# Reading a Nanobody Interface on a Blue Copper Domain

## The target and its site

The target was a blue (type 1) copper domain-containing protein from Gemmatimonadota, a member of a family best known for carrying electrons. The binder was a nanobody, whose three variable loops (CDR1, CDR2 and CDR3) and neighbouring framework residues met the target. Residues are numbered sequentially along each chain as shown.

Target sequence: MRTIRHSAVLGALLLAAACGGGEPKEAAKPEQAAQPAATGAVIEVIATTDDKGNYFEPKEITAKPGDVLRFKLVTGVHNVDFLPDSNPGKTGLPPASAFLQLPGQTIDIPLTFGEGDFYFQCDPHALLGMKGKVHVKK

Starting binder sequence: QVQLQESGGGLVQAGGSLRLSCAASGTFSGISLMGWYRQAPGKERELVAGITRSGRTFYADSVKSRFTISRDNAKNTVYLQMNSLKPEDTAVYYCAARDGRTGDLDYWGQGTQVTVSS

Predicted complex (target, then binder):
Amino acid sequence: MRTIRHSAVLGALLLAAACGGGEPKEAAKPEQAAQPAATGAVIEVIATTDDKGNYFEPKEITAKPGDVLRFKLVTGVHNVDFLPDSNPGKTGLPPASAFLQLPGQTIDIPLTFGEGDFYFQCDPHALLGMKGKVHVKK
Amino acid sequence: QVQLQESGGGLVQAGGSLRLSCAASGTFSGISLMGWYRQAPGKERELVAGITRSGRTFYADSVKSRFTISRDNAKNTVYLQMNSLKPEDTAVYYCAARDGRTGDLDYWGQGTQVTVSS
Repeated sequence: MRTIRHSAVLGALLLAAACGGGEPKEAAKPEQAAQPAATGAVIEVIATTDDKGNYFEPKEITAKPGDVLRFKLVTGVHNVDFLPDSNPGKTGLPPASAFLQLPGQTIDIPLTFGEGDFYFQCDPHALLGMKGKVHVKK
Repeated sequence: QVQLQESGGGLVQAGGSLRLSCAASGTFSGISLMGWYRQAPGKERELVAGITRSGRTFYADSVKSRFTISRDNAKNTVYLQMNSLKPEDTAVYYCAARDGRTGDLDYWGQGTQVTVSS
């Protein structure tokens, strides 16, 4: 994860030249299933690993329907999972996300699944305390 | 309340195999997540492998391809098959579980020692 810093990659100079190659990198536009349009405030939640362990910050969020939680990776390898068995009676929850592996990567979760209290976790780190809640109310 | 009981640890030669088991008992409404964690002397406890109730698995990179987690929902038991063991795998292995329907309570077993000799 942090090992990417080995700057012998200034072979990266070659990469920069390759980046100037002009090929459309998105010729295969990723399938973009129509995501619900974000209509509210964007609330950033970092996902990180440091001397305190693995955690989300903030761990507890108050939001309104239509707000967007933006999970941003700072360090480590983390995902976001509104695990259904930990959200009894809730429907329309997003599936477990892919892992964020590069610092600055984000995943946006539009809060379109109703009012209530919702649990989320990082799957590998949940039992080590990497979990949070969002309270969605008008 | 959930009690977790690990078994299957022990001493094994490098390159050998062990199978850990962890049975959940007590009062619970549905174990949403189970996992194996380990702690070597002087180190922090770390993930080894986890499995959701639906059977989705995840692993630490250091054990991927060598270890396999599985669960038997009818027995409320999780297993860790550990192959190609290395001295670096020496640790106390802990089972952990979350009861998904009684709140945010996580439960831990007492641990079982795994020692891999070179």

Every structure here was modelled, and every change in binding was a computed prediction, not a laboratory result.

The target's site was a patchwork. Strand residues Y119, Q121 and K131 lined one part, and loops supplied the rest. Target D81, D85 and D123 brought negative charge, K131 brought positive charge, and L83, L127 and L128 offered greasy surface. On the binder, CDR1 reached D85 and L127, CDR2 covered L83, D123 and P124, and CDR3 ran along Y119, L127 and K131. Each step below tested one or more swaps on the parent, meaning the best design so far.

## CDR1 and the D85 corner

Step 1 tried L33F + R53D on the starting design. Binder L33, in CDR1, rested against target L127, while R53, in CDR2, lay against target D85. Logged as L33F + R53D, the pair came with a much worse predicted affinity for the target, so the parent stayed as it was. Neither new side chain could be placed reliably. One likely problem was charge: D53 would bring a negative group towards the negative D85. The two swaps were not separated, so L33F may have contributed too.

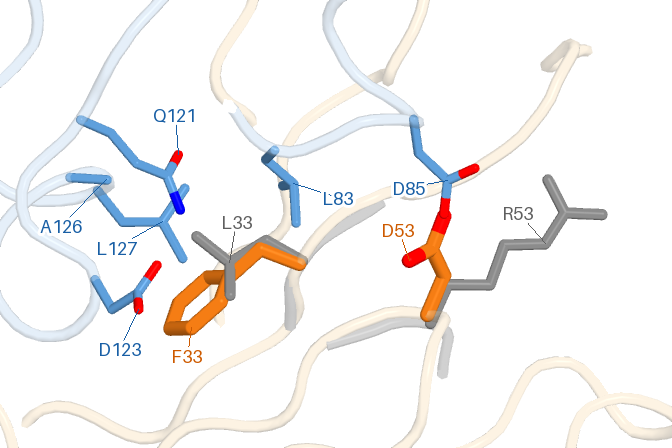
The L33F + R53D variant laid onto the earlier design's pose, near target D85 and L127, with old side chains in gray, new ones in orange and target residues in blue. Each close-up shows one of several predicted models, with close polar atoms joined by dashes; some don't hold up in repeat predictions, and the text doesn't count them.

Step 2 tested G30N, also in CDR1. G30 had no side chain to offer and made no lasting contact with the target. Incorporating G30N was predicted to boost affinity, and the swap was carried forward. N30 now lightly contacted target D85. A polar side chain suits a charged neighbour, which may explain the gain, though the contact was slight.

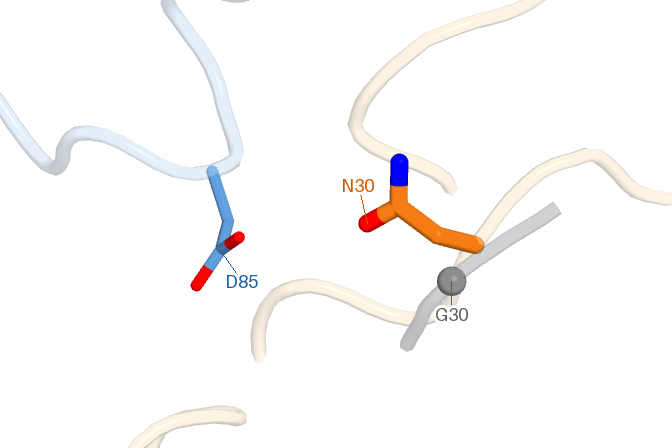
The G30N swap beside target D85.

## CDR2 over L83, D123 and P124

Step 3 put M34T + T52F + G103V onto the N30 parent. M34 had only grazed target L127, T52 sat against target L83, and G103, in CDR3, had no lasting contact. As far as binding the target went, the trio was predicted to be detrimental, and it was dropped. F52 reached both L83 and D123, and V103 met Y119 while its backbone hydrogen-bonded to K131. Against that, S32 lost its hydrogen bond to S86 and binder A96 lost its contact with L127. With gains and losses mixed, the contacts did not settle which swap did the harm.

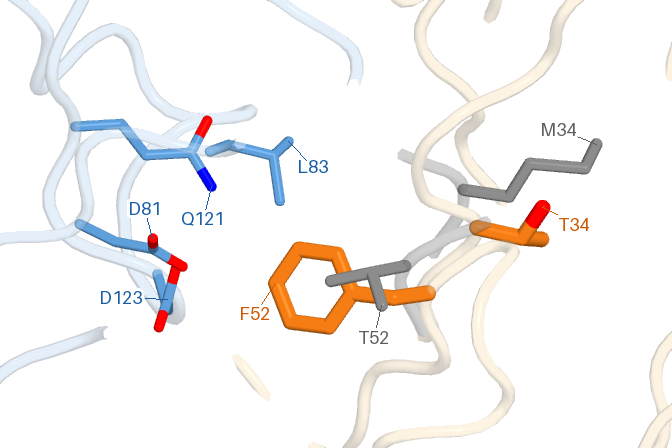
The T52F and M34T swaps, with target L83 and D123 among the residues drawn.

Step 4 tested F58I alone. F58, in CDR2, lay against target D123 and P124. When F58I was modelled, the complex with the target was strongly destabilized, and the parent was kept. I58 still met D123 but no longer P124, while the side chain of Y37 gained a hydrogen bond to the backbone of P124. The aromatic ring was gone, but these modest changes did not explain so large a predicted loss.

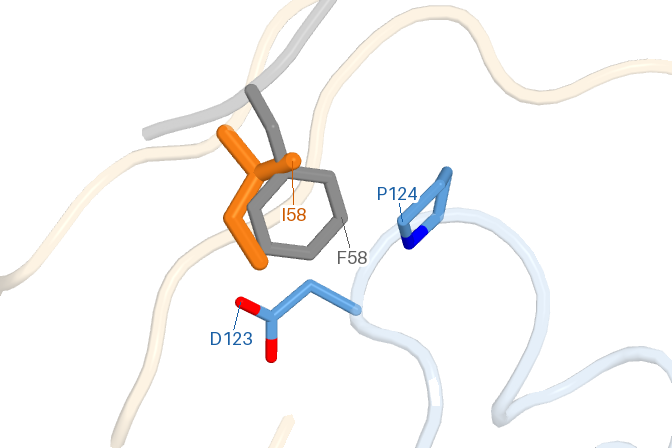
The F58I swap beside target D123 and P124.

Step 5 tested T52F alone, on the same parent. T52 was a small, polar residue lying against target L83. Within the binder, the T52F change was predicted to decrease affinity for the target sharply, so it was not kept. The phenylalanine covered L83 and D123, as it had in step 3, but S32 lost its hydrogen bond to S86 and R53 no longer lay against D85. Whether those losses caused the drop could not be told from the contacts.

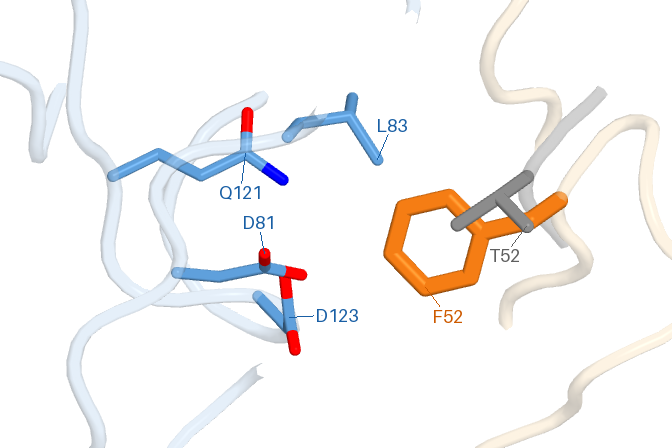
The T52F swap, with target L83 and D123 among the residues drawn.

## CDR3 along Y119 and K131

Step 6 combined L33P + R53L + R98H. L33 touched target L127 and R53 touched D85. R98, in CDR3, hydrogen-bonded to Y119 and lay against it, but its positive charge sat close to that of target K131. Logged together, the three swaps gave a much worse predicted affinity, and the parent stood. None of the new side chains settled into a dependable position. Losing the positive charge of R53 opposite D85 was a plausible part of the cost, but the swaps were not tested apart.

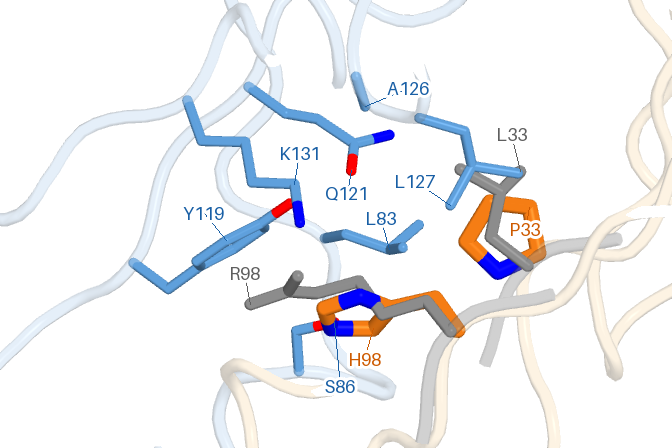
The R98H and L33P swaps, with target Y119, L127 and K131 among the residues drawn.

Step 7 tried T52F + R98L + R101V. T52 and R98 had the contacts already described, and R101, in CDR3, had no lasting one. Incorporating the trio was predicted to leave affinity about the same, so the parent did not change. L98 lay lightly among several residues, including L83, Y119, L127 and K131. R53 formed a salt bridge with D85, and V101 grazed D85. Since T52F alone had been predicted to do great harm, something here seemed to offset it; removing R98's positive charge near K131 was one candidate.

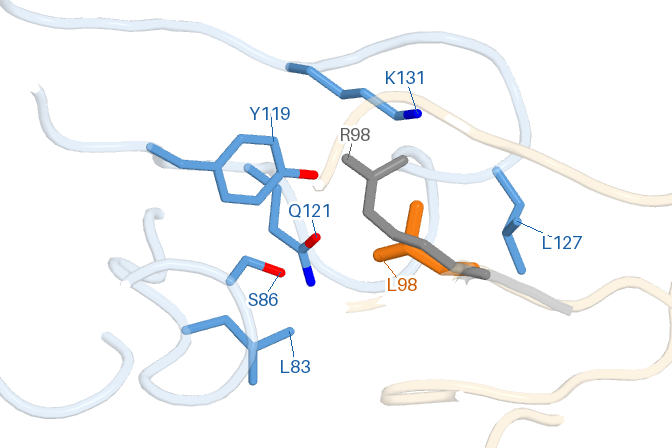
The R98L swap, with the old binder laid onto the new pose, near target Y119, L127 and K131.

Step 8 kept T52F + R98L but joined them to G103V, leaving R101 in place. G103 had no lasting contact in the parent. As far as binding the target went, this trio was predicted to be beneficial, and all three swaps were carried forward. V103 lay against Y119, and its backbone hydrogen-bonded to K131. L98 again made light contacts, F52 covered L83 and D123, and R53 paired with D85. Added greasy surface, together with relief of the like charges at K131, may account for the gain, but the credit belongs to the combination.

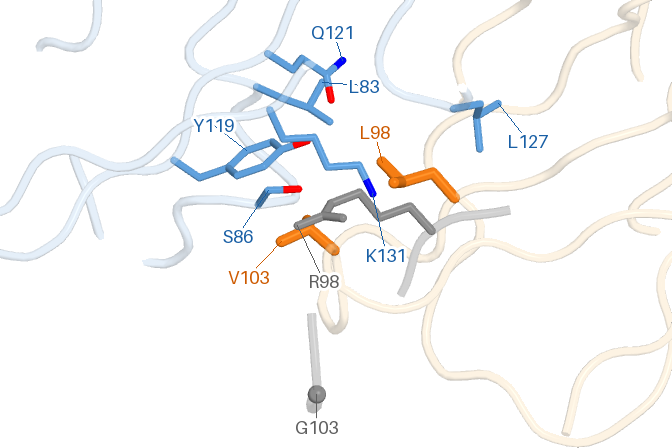
The R98L and G103V swaps, with target Y119, L127 and K131 among the residues drawn.

## Charges around the rim

Step 9 tested R56H + A97I + D106E on the new parent. R56, in CDR2, formed salt bridges with target D81 and D123. A97 grazed L127, and D106 both touched L127 and paired with K131. When the three swaps were modelled, the complex was strongly destabilized, and they were discarded. E106 kept its pairing with K131 and I97 still only grazed L127, but H56 had no lasting contact. Loss of the salt bridges from R56 was the likeliest reason, though not an isolated one.

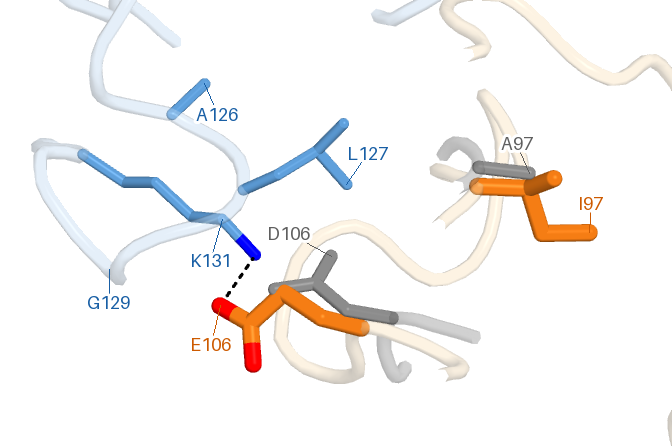
The D106E and A97I swaps, with target L127 and K131 among the residues drawn.

Step 10 tested G100D alone. The backbone of G100, in CDR3, hydrogen-bonded to target S86. Within the binder, the G100D change was predicted to decrease affinity for the target, so the glycine stayed. D100 lay against D85, and the hydrogen bond to S86 was gone. Two negative side chains side by side probably repelled each other.

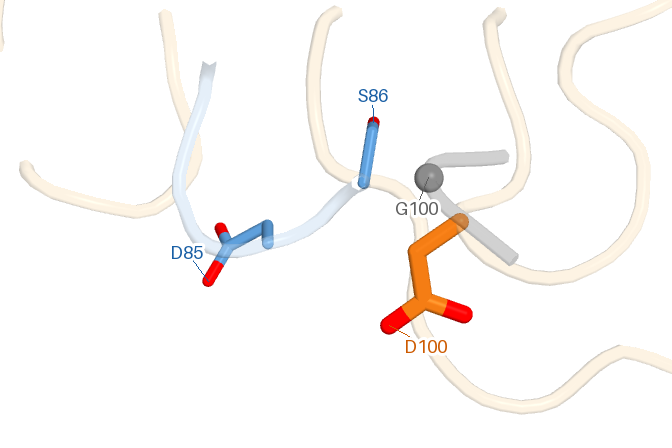
The G100D swap beside target D85 and S86.

Step 11 tried L98E + R101W. L98 lay lightly near L83, Q121, L127 and K131, while R101 grazed D85 and P88. Logged as a pair, the swaps came with a worse predicted affinity, and the parent was retained. Yet E98 hydrogen-bonded to Y119, paired with K131 and rested on L127. W101 only grazed D85, and S32 lost its hydrogen bond to D85. The new contacts at E98 looked favourable, so the listed contacts did not explain the result.

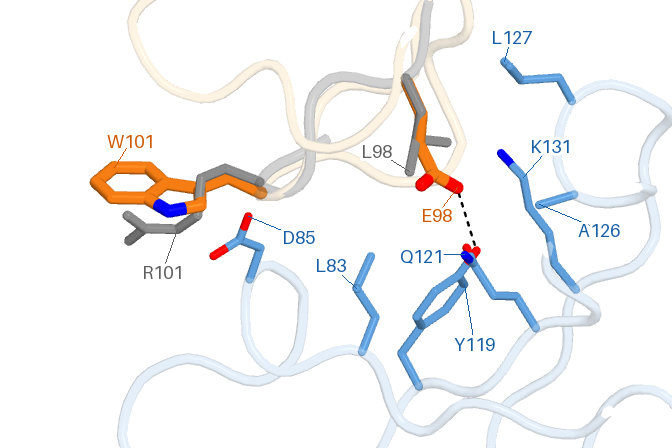
The L98E and R101W swaps, with target D85, Y119 and K131 among the residues drawn.

Step 12 tested D106R alone. D106 rested on target L127 and formed a salt bridge with K131. Incorporating D106R was predicted to reduce affinity, and the aspartate was kept. R106 still touched L127, but now held a positive charge close to the positive K131. That reversal from attraction to repulsion was the likely reason.

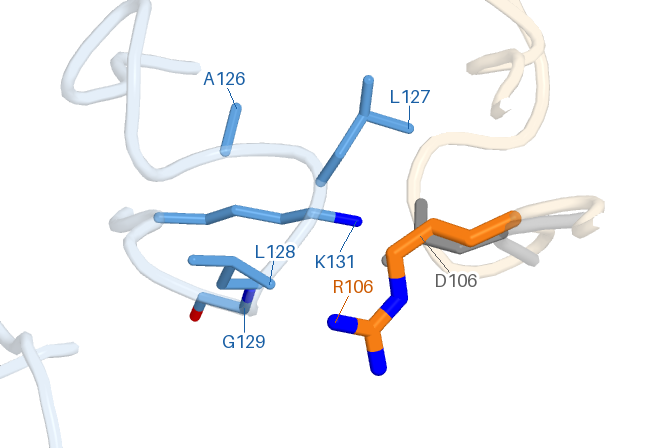
The D106R swap, with target L127 and K131 among the residues drawn.

## Revisiting the loops together

Step 13 brought back F58I, this time as F28T + F58I. F28, in CDR1, made no lasting contact, and F58 lay against target D123 and P124. As far as binding the target went, the pair was predicted to be beneficial, and both swaps joined the parent. T28 still had no lasting contact, I58 touched only D123, and R45 gained a contact with L128. The hydrogen bond from S32 to D85 and the salt bridge from D104 to K133 were lost. The contacts did not explain the gain. F58I had fared badly in step 4, so its effect seemed to depend on its surroundings, on F28T, or on both.

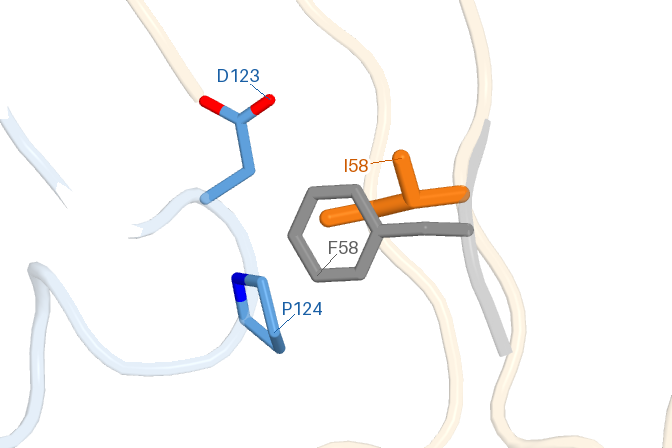
The F58I swap beside target D123 and P124.

Step 14 tested R56Y + V103A. R56 paired with target D81 and D123, while V103 lay against Y119 and its backbone hydrogen-bonded to K131. When the two swaps were modelled, the complex was strongly destabilized, so neither was kept. Neither new residue had a trustworthy placement. Tyrosine could not replace arginine's positive charge opposite the two aspartates, which was a likely cost, though the smaller A103 may also have hurt.

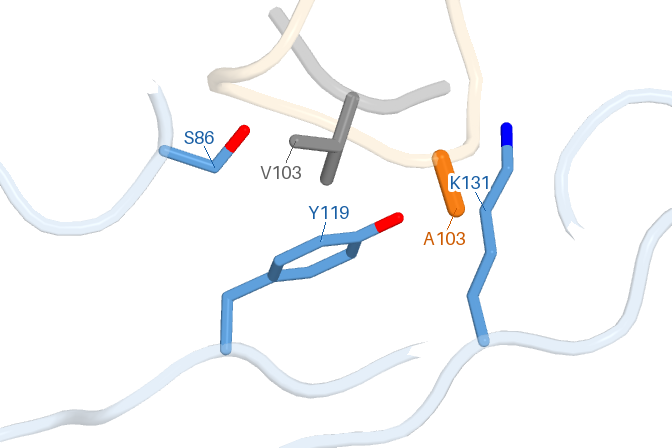
The V103A swap in the variant laid onto the earlier design's pose, near target S86, Y119 and K131.

Step 15 tried F52Y + G100E + D106N. F52 covered target L83 and D123, the backbone of G100 hydrogen-bonded to S86, and D106 lay against L127, no longer paired with K131 in this parent. Within the binder, this triple change was predicted to decrease affinity for the target sharply, and the parent was unchanged. The new side chains had no reliable positions. E100 would add negative charge near D85, a plausible fault given G100D, but the three effects could not be divided.

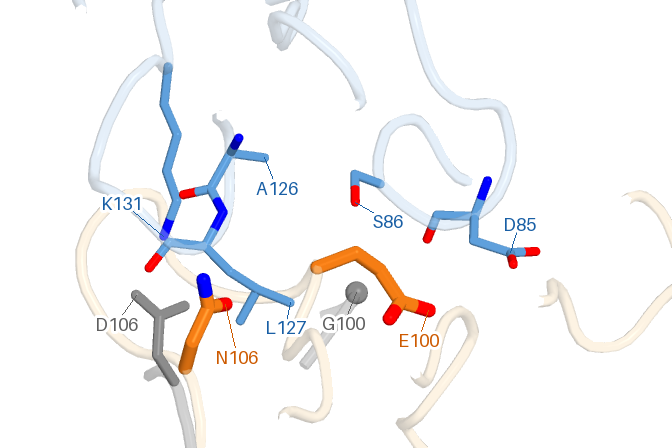
The D106N and G100E swaps in the variant laid onto the earlier design's pose, with target D85, S86, L127 and K131 among the residues drawn.

## The best design and what this target wants

The best design was the parent produced at step 13, carrying F28T, G30N, T52F, F58I, R98L and G103V. It was predicted to bind far better than the starting design.

Final binder sequence: QVQLQESGGGLVQAGGSLRLSCAASGTTSNISLMGWYRQAPGKERELVAGIFRSGRTIYADSVKSRFTISRDNAKNTVYLQMNSLKPEDTAVYYCAALDGRTVDLDYWGQGTQVTVSS

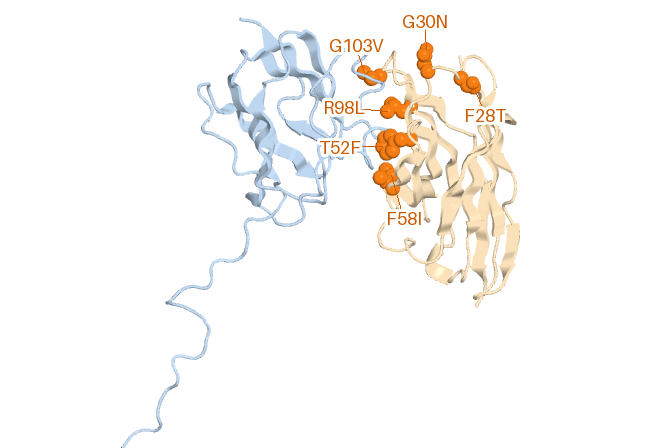
The whole final complex, with the target in pale blue, the binder in pale orange and the side chains that differ from the start as orange spheres.

The predictions favor a binder that answers this site's charges while covering its greasy patches. Positive side chains belong opposite the target's aspartates: R56 faced D81 and D123, and R53 faced D85. Every combination that replaced either arginine was predicted to do far worse, although none tested the loss alone.

Near D85, the predictions favor N30 and a glycine at position 100. G100D was harmful by itself, and G100E appeared in a losing combination, so added negative charge there is best avoided.

Around K131, D106 is worth keeping. D106R was predicted to hurt on its own, while D106E and D106N failed only in company. At position 98, leucine succeeded as part of a combination; glutamate did not, despite pairing with K131, so matching charge alone is not enough.

For the greasy surface, L33 against L127 and V103 against Y119 are the safer choices, though their replacements were never tested alone. F52 over L83 and I58 beside D123 need more care. Each was predicted to be harmful alone in an earlier parent, yet each was part of a later gain. Their value depends on the residues around them, so they are best judged together with their neighbours.